# Fitting a Helical Minibinder to a NarL/FixJ Response Regulator

The surface covered by the binder combines a nonpolar patch of glycine, leucine and tyrosine with a polar rim bearing lysine and arginine. It belongs to the target, a DNA-binding NarL/FixJ family response regulator from Streptosporangiales.

Target sequence: MEAFQDPPLDDEWSSSVEQLTPRQLDVFFLLGKGMSTKQIAMRLTVTEHTVKAHTARILHVLGLESRLQAGLAAYVYKASMTGRRGESPNA

The binder has 90 residues and meets this surface with two helices.

Starting sequence: NEDEEEIESEIDDLIETFEDLEEAFEMLAKAIKAFRKAEKSGDDAKVIRTMILLIFYIDRAKITVKNIAEIIREIRELERRERREEREED

This is the structural model for those sequences.
């Protein structure tokens, strides 16, 4: 039987979010909104190469394998920050 | 040349974006099956969680398709520009 693991809903990747630099954190949340590398580069006034480098570092630090996983992690992380007050993950 | 390098970069972006879409559909399919299983077992917490995942993955698939369309338009524009420049050089 293949290893069955729930995605980490716990604190492991969330405490690793604190290791991201401010710019990497910006990229992380924009991935959570579903923005493309080009859109993120335009928003932050950096090159696409720079965004790809930040994305690769985010994946490494959080132990994630894809932009989709990073986007879900950012979505869940933001919801946990606001869920007790706002109740909407879209804020 | 510069146009060929830009086109190759856009093709790389297209491939990566399509891989994101493939993953989103795969995860959506898995989330649908998990939702069905959670409903049958009466696990209300898992029903809610899988519903949130369904919503996330469908929204992400929609956004990703839009991004693919944008990249394809950019490649077409770069190819038109390259053809004009080649004609002018000849």
């Amino acid at each position: 039987m293949e290893a069955f693991q729930d995605p980490p809903l716990d604190d492991e990747w969330s405490s690793s979010v604190e290791q991201l630099t401010p710019r990497q954190l910006d990229v992380f949340f924009l991935l959570g909104k579903g923005m493309s590398t080009k859109q993120i580069a335009m928003r932050l006034t950096v090159t696409e190469h720079t965004v790809k480098a930040h994305t690769a570092r985010i994946l490494h630090v959080l132990g994630l394998e894809s932009r989709l996983q990073a986007g879900l992690a950012a979505y869940v992380y933001k919801a946990s920050m606001t869920g007790r007050r706002g109740e909407s993950p879209n804020a | 040349n510069e146009d060929e390098e830009e086109i190759e970069s856009e093709i790389d972006d297209l491939i990566e974006t399509f891989e994101d879409l493939e993953e989103a559909f795969e995860m959506l399919a898995k989330a649908i099956k998990a939702f069905r299983k959670a409903e049958k077992s009466g696990d209300d917490a898992k029903v809610i969680r899988t519903m949130i995942l369904l919503i996330f993955y469908i929204d992400r698939a929609k956004i990703t398709v839009k991004n693919i369309a944008e990249i394809i338009r950019e490649i077409r524009e770069l190819e038109r520009r390259e053809r004009r420049e080649e004609r002018e050089e000849d």

Each trial mutates the template, meaning the best design so far, and is compared with it. All structures and binding effects are computed rather than measured.

## The charged rim and the edges of the patch

In trial 1, I63->T has no predicted effect on binding. Either side chain on binder helix 2 rests against target G34, and the template keeps isoleucine.

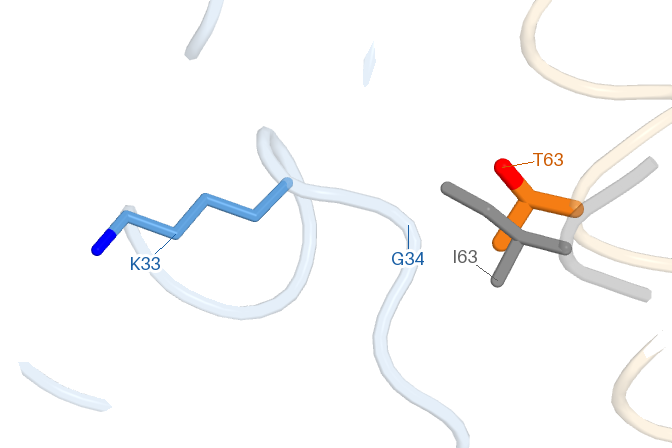
I63->T beside target K33 and G34, with the old side chain gray, the new one orange and target residues blue. Only one of the repeated predictions is pictured each time, with dashes for its possible hydrogen bonds; the text follows the consensus of the predictions, so the two can differ.

Trial 2 assesses D20->N, whose predicted binding is far weaker than the template's. On helix 1, binder D20 forms a salt bridge with target R67, which neutral asparagine only grazes. Binder E16 also loses its bridge to that arginine, suggesting that charge matters here.

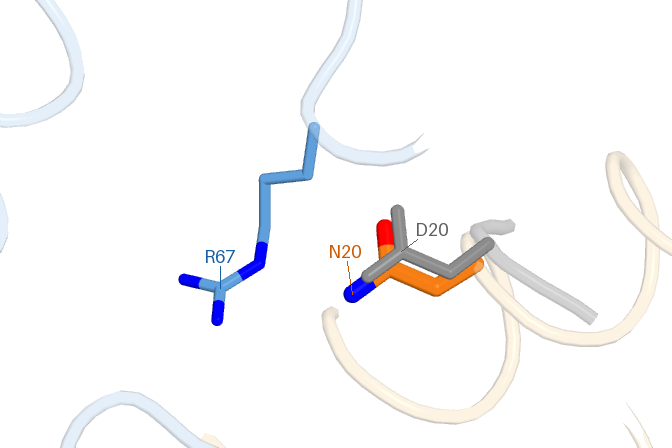
D20->N beside target R67.

With D20->E in trial 3, predicted affinity stays level with the template, which is retained. Glutamate preserves the bridge to target R67, apparently enough even though binder E16 loses its own.

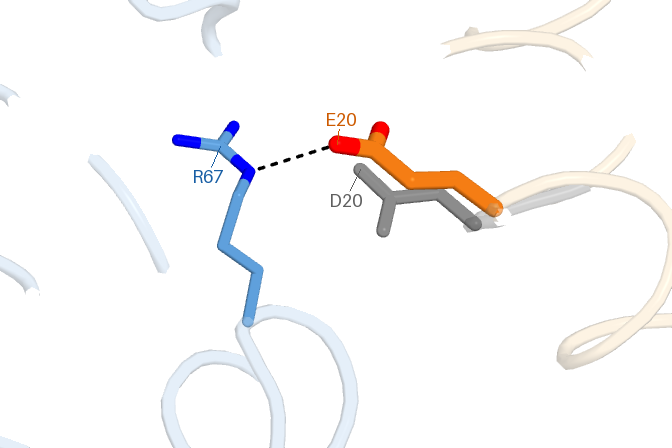
D20->E beside target R67.

Trial 4, L53->W, is computed to be unfavorable. This helix 2 position trades contact with target L72 for the target's D6, P7 and L9. Bulk against that loop seems a poor exchange for leucine meeting leucine.

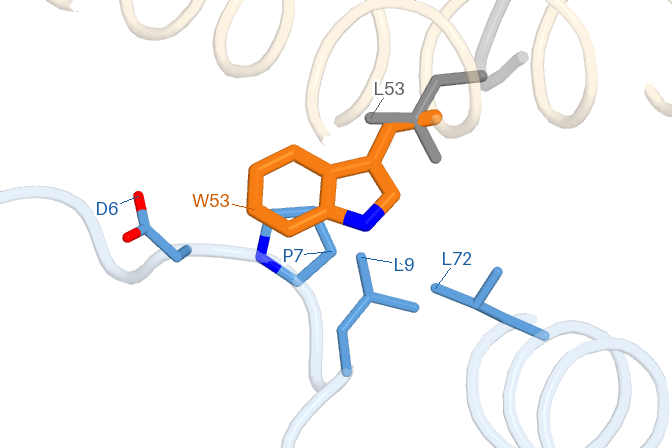
L53->W among target D6, P7, L9 and L72.

Owing to D20->H in trial 5, the modelled complex weakens. Histidine lies against target R67, but the bridges from binder positions 20 and 16 both vanish. The remaining contact may explain why it costs less than asparagine.

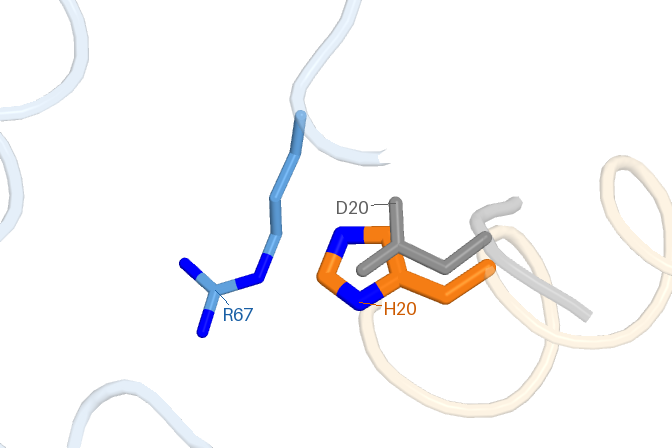
D20->H beside target R67.

Trial 6 combines E16->D, D20->E and E74->D, and all told is predicted to bind no differently. The shorter binder D16 loses contact with target K52 and R67, while binder E20 still bridges to that arginine. On helix 2, D74 gains a bridge to target K38, perhaps compensating. None is carried forward.

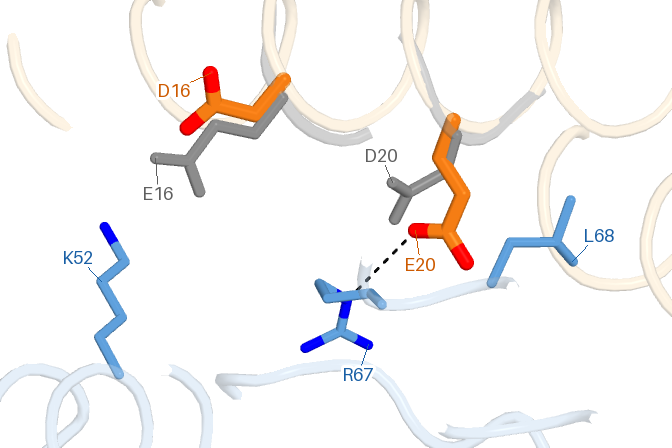
E16->D and D20->E near target K52, R67 and L68.

## The middle of helix 2

In trial 7, F56->I greatly weakens predicted binding. The binder's ring spans target G71, L72 and Y75, whereas isoleucine reaches only L72. Binder R60 also leaves target G34, and new helix 1 contacts with target S36 and K38 apparently cannot offset the lost coverage.

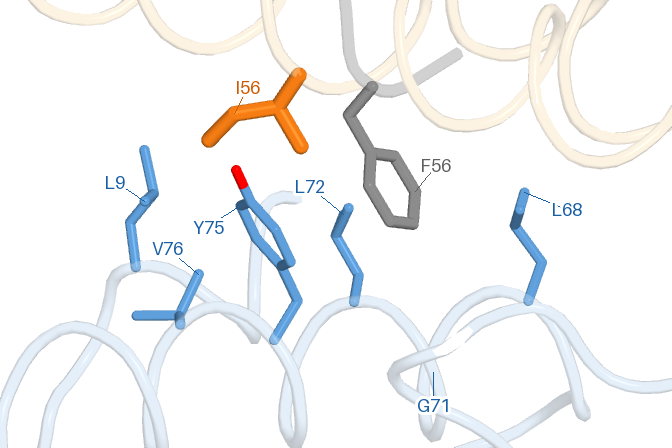
F56->I near target G71, L72 and Y75.

Trial 8 tests R60->Q, whose computed binding is weaker than the template's. Arginine donates hydrogen bonds to the target backbone at L31 and G32 and lies against G34 and L68. Glutamine, probably too short, keeps only the L68 contact.

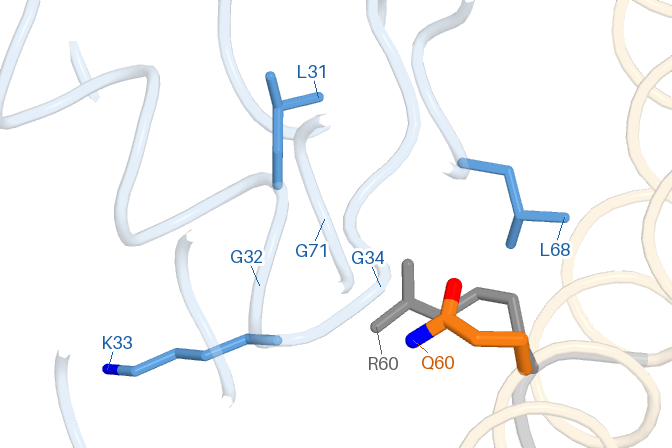
R60->Q near target L31, G32, G34 and L68.

With A29->G, F56->I and V65->N in trial 9, expected affinity sinks far below the template's. Isoleucine merely brushes target L72 and Y75, while binder positions 29 and 65 make no lasting target contact before or after. Given trial 7, losing the ring could suffice to explain the result.

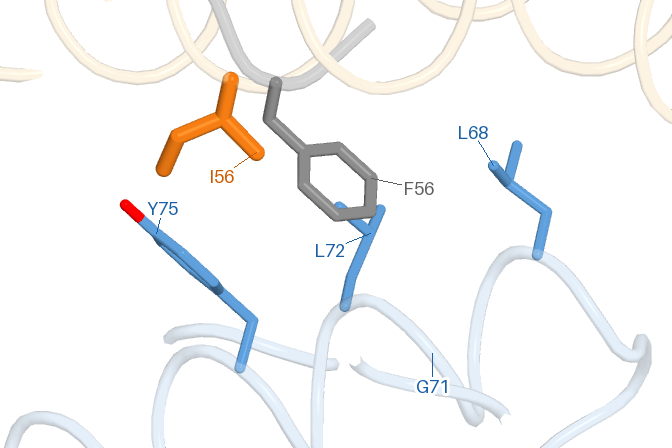
F56->I near target L68, G71, L72 and Y75.

## Along helix 1 and across the patch

Trial 10, T17->L, is predicted to be favorable and becomes the template. On helix 1, threonine has no stable target contact, and leucine only grazes target S36, which explains little. The benefit may be indirect, as binder E16 gains a hydrogen bond to target T37 and binder L53 meets target P7.

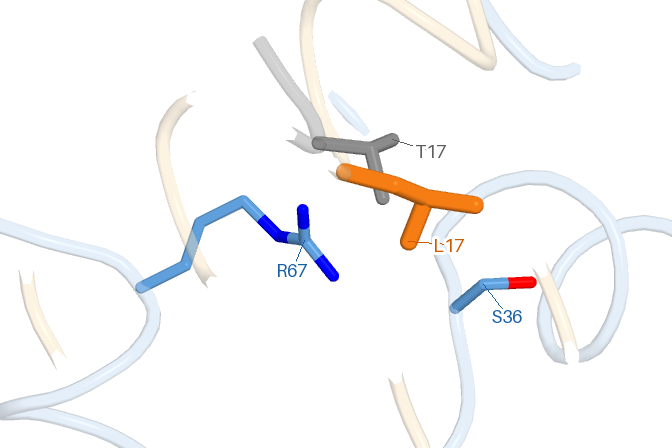
T17->L near target S36 and R67.

Owing to E23->R, A24->R and L53->A in trial 11, the modelled complex weakens. Binder position 23 loses a hydrogen bond to target S66 and contact with L68, while alanine gives up leucine's close fit against target P7, L9 and L72. Binder R24 gains a bridge to target E65, but the binder sits differently, and no single mutation can be blamed.

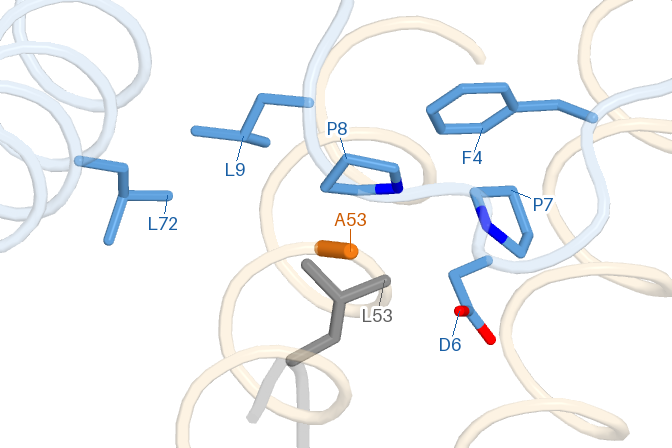
L53->A near target P7, P8, L9 and L72.

Trial 12 brings together A31->S, R60->F and T64->L. All told, the variant is predicted to bind more strongly, and it becomes the template. Binder F60 gives up arginine's backbone hydrogen bonds but spreads over target G32, G34, L68, G71, L72 and Y75. Glycines lack side chains, so they can leave room for a flat ring to lie close. Binder L64 adds contact with target G34, while binder S31 has no lasting partner. The added nonpolar contact plausibly helps, although no mutation is tested alone.

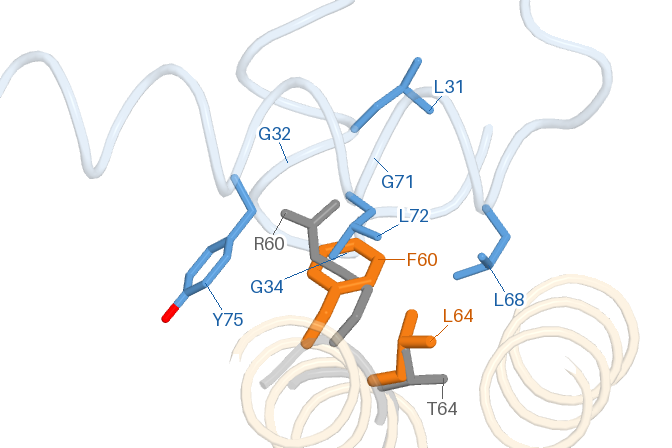
R60->F and T64->L near target G32, G34, L68 and Y75, with the old binder laid onto the new pose.

## Around target G34 and L68

In trial 13, D13->I, A24->G and F60->P greatly weaken predicted binding. Isoleucine loses a hydrogen bond to target S36, glycine scarcely reaches target L68, and proline keeps only target L72 of the ring's partners. Proline and glycine may also destabilize the binder's helices.

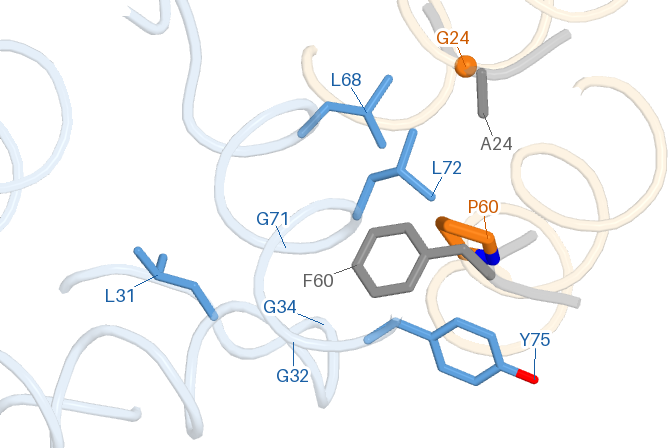
F60->P and A24->G near target G34, L68 and L72.

Trial 14 assesses L17->Y, K46->R and F60->I, and computed binding is far weaker than the template's. Tyrosine gains a hydrogen bond to target S36, and arginine, on helix 2, a bridge to target D6. However, the binder shifts and isoleucine covers only target G34 and L68, making the missing ring a likely contributor.

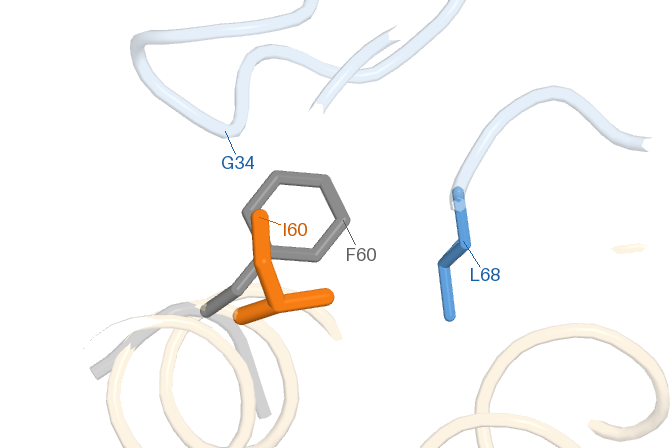
F60->I near target G34 and L68, with the old binder laid onto the new pose.

With E23->Y in trial 15, predicted affinity sinks below the template's. Tyrosine still touches target L68 but exchanges a hydrogen bond to target S66 for one to Q69. The smaller, charged glutamate appears better suited to this spot.

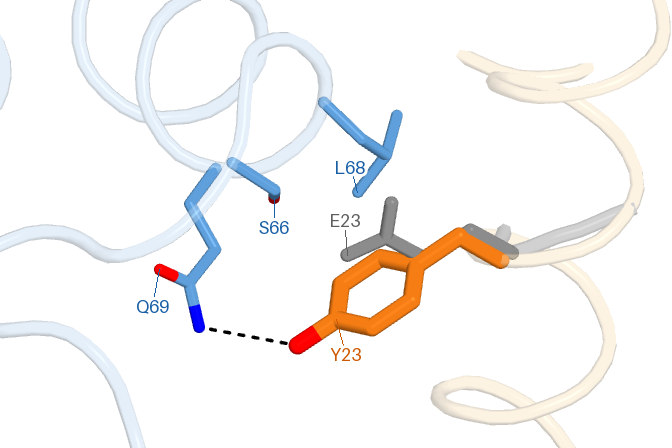
E23->Y beside target S66, L68 and Q69.

Trial 16, combining E16->D, E23->R and F60->Y, is computed to be strongly unfavorable. Tyrosine keeps the ring's contacts and adds a hydrogen bond to the backbone of target L31. Meanwhile, binder positions 16 and 23 lose their hydrogen bonds to target T37 and S66, respectively. The cost may lie in those losses, in burying a hydroxyl group, or in both.

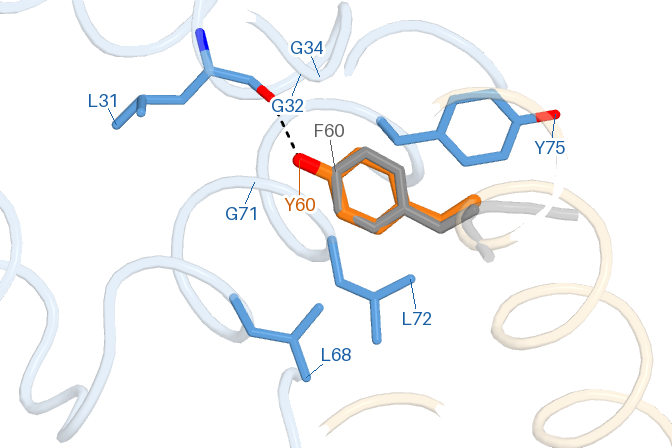
F60->Y near target L31, G32, G34 and L68.

Owing to S9->R, A24->L and F60->N in trial 17, the modelled complex weakens greatly. Binder position 9 loses its hydrogen bond to target K38, leucine maintains contact with target L68, and asparagine hardly reaches target G34. The binder shifts, losing hydrogen bonds to target S36 and T37. A small polar group probably covers the patch poorly, though its effect is not isolated.

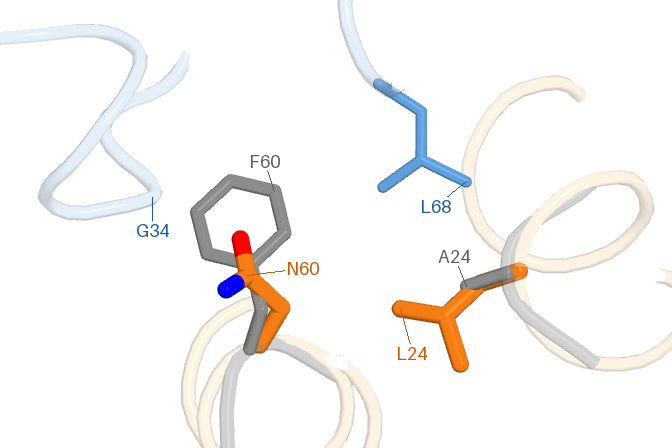
F60->N and A24->L near target G34 and L68, with the old binder laid onto the new pose.

## The whole interface

The best design comes from trial 12 and carries T17->L, A31->S, R60->F and T64->L. Its predicted binding is far better than that of the starting design, and its interface is modelled with confidence.

Final sequence: NEDEEEIESEIDDLIELFEDLEEAFEMLAKSIKAFRKAEKSGDDAKVIRTMILLIFYIDFAKILVKNIAEIIREIRELERRERREEREED

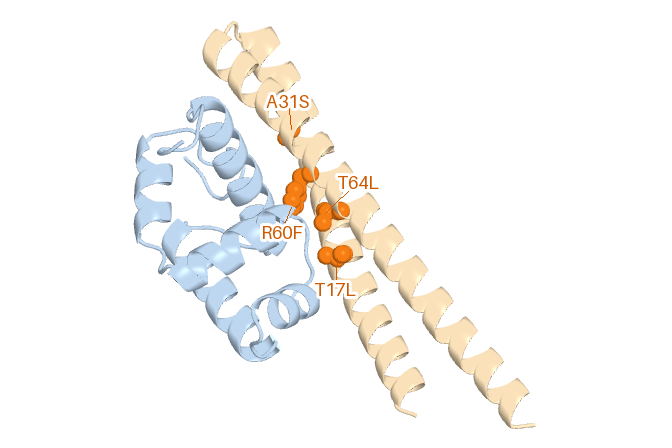
The final complex, with the target pale blue, the binder pale orange and side chains that differ from the start as orange spheres.

On binder helix 2, the predictions favor broad nonpolar coverage: phenylalanine at 56 against target Y75, leucine rather than tryptophan at 53, and phenylalanine at 60 with leucine at 64 over the glycine-rich patch. Every variant replacing F60 fares far worse, though each also carries other mutations.

On binder helix 1, they favor aspartate or glutamate at 20 facing target R67, glutamate at 23 facing target S66, and leucine at 17 near target S36. Polar residues at binder positions 9, 10, 13 and 16 complete the rim contacts. The changes to avoid, by these predictions, are removing the charge at 20, placing tyrosine at 23, and trading the rings at 56 or, probably, 60 for smaller side chains.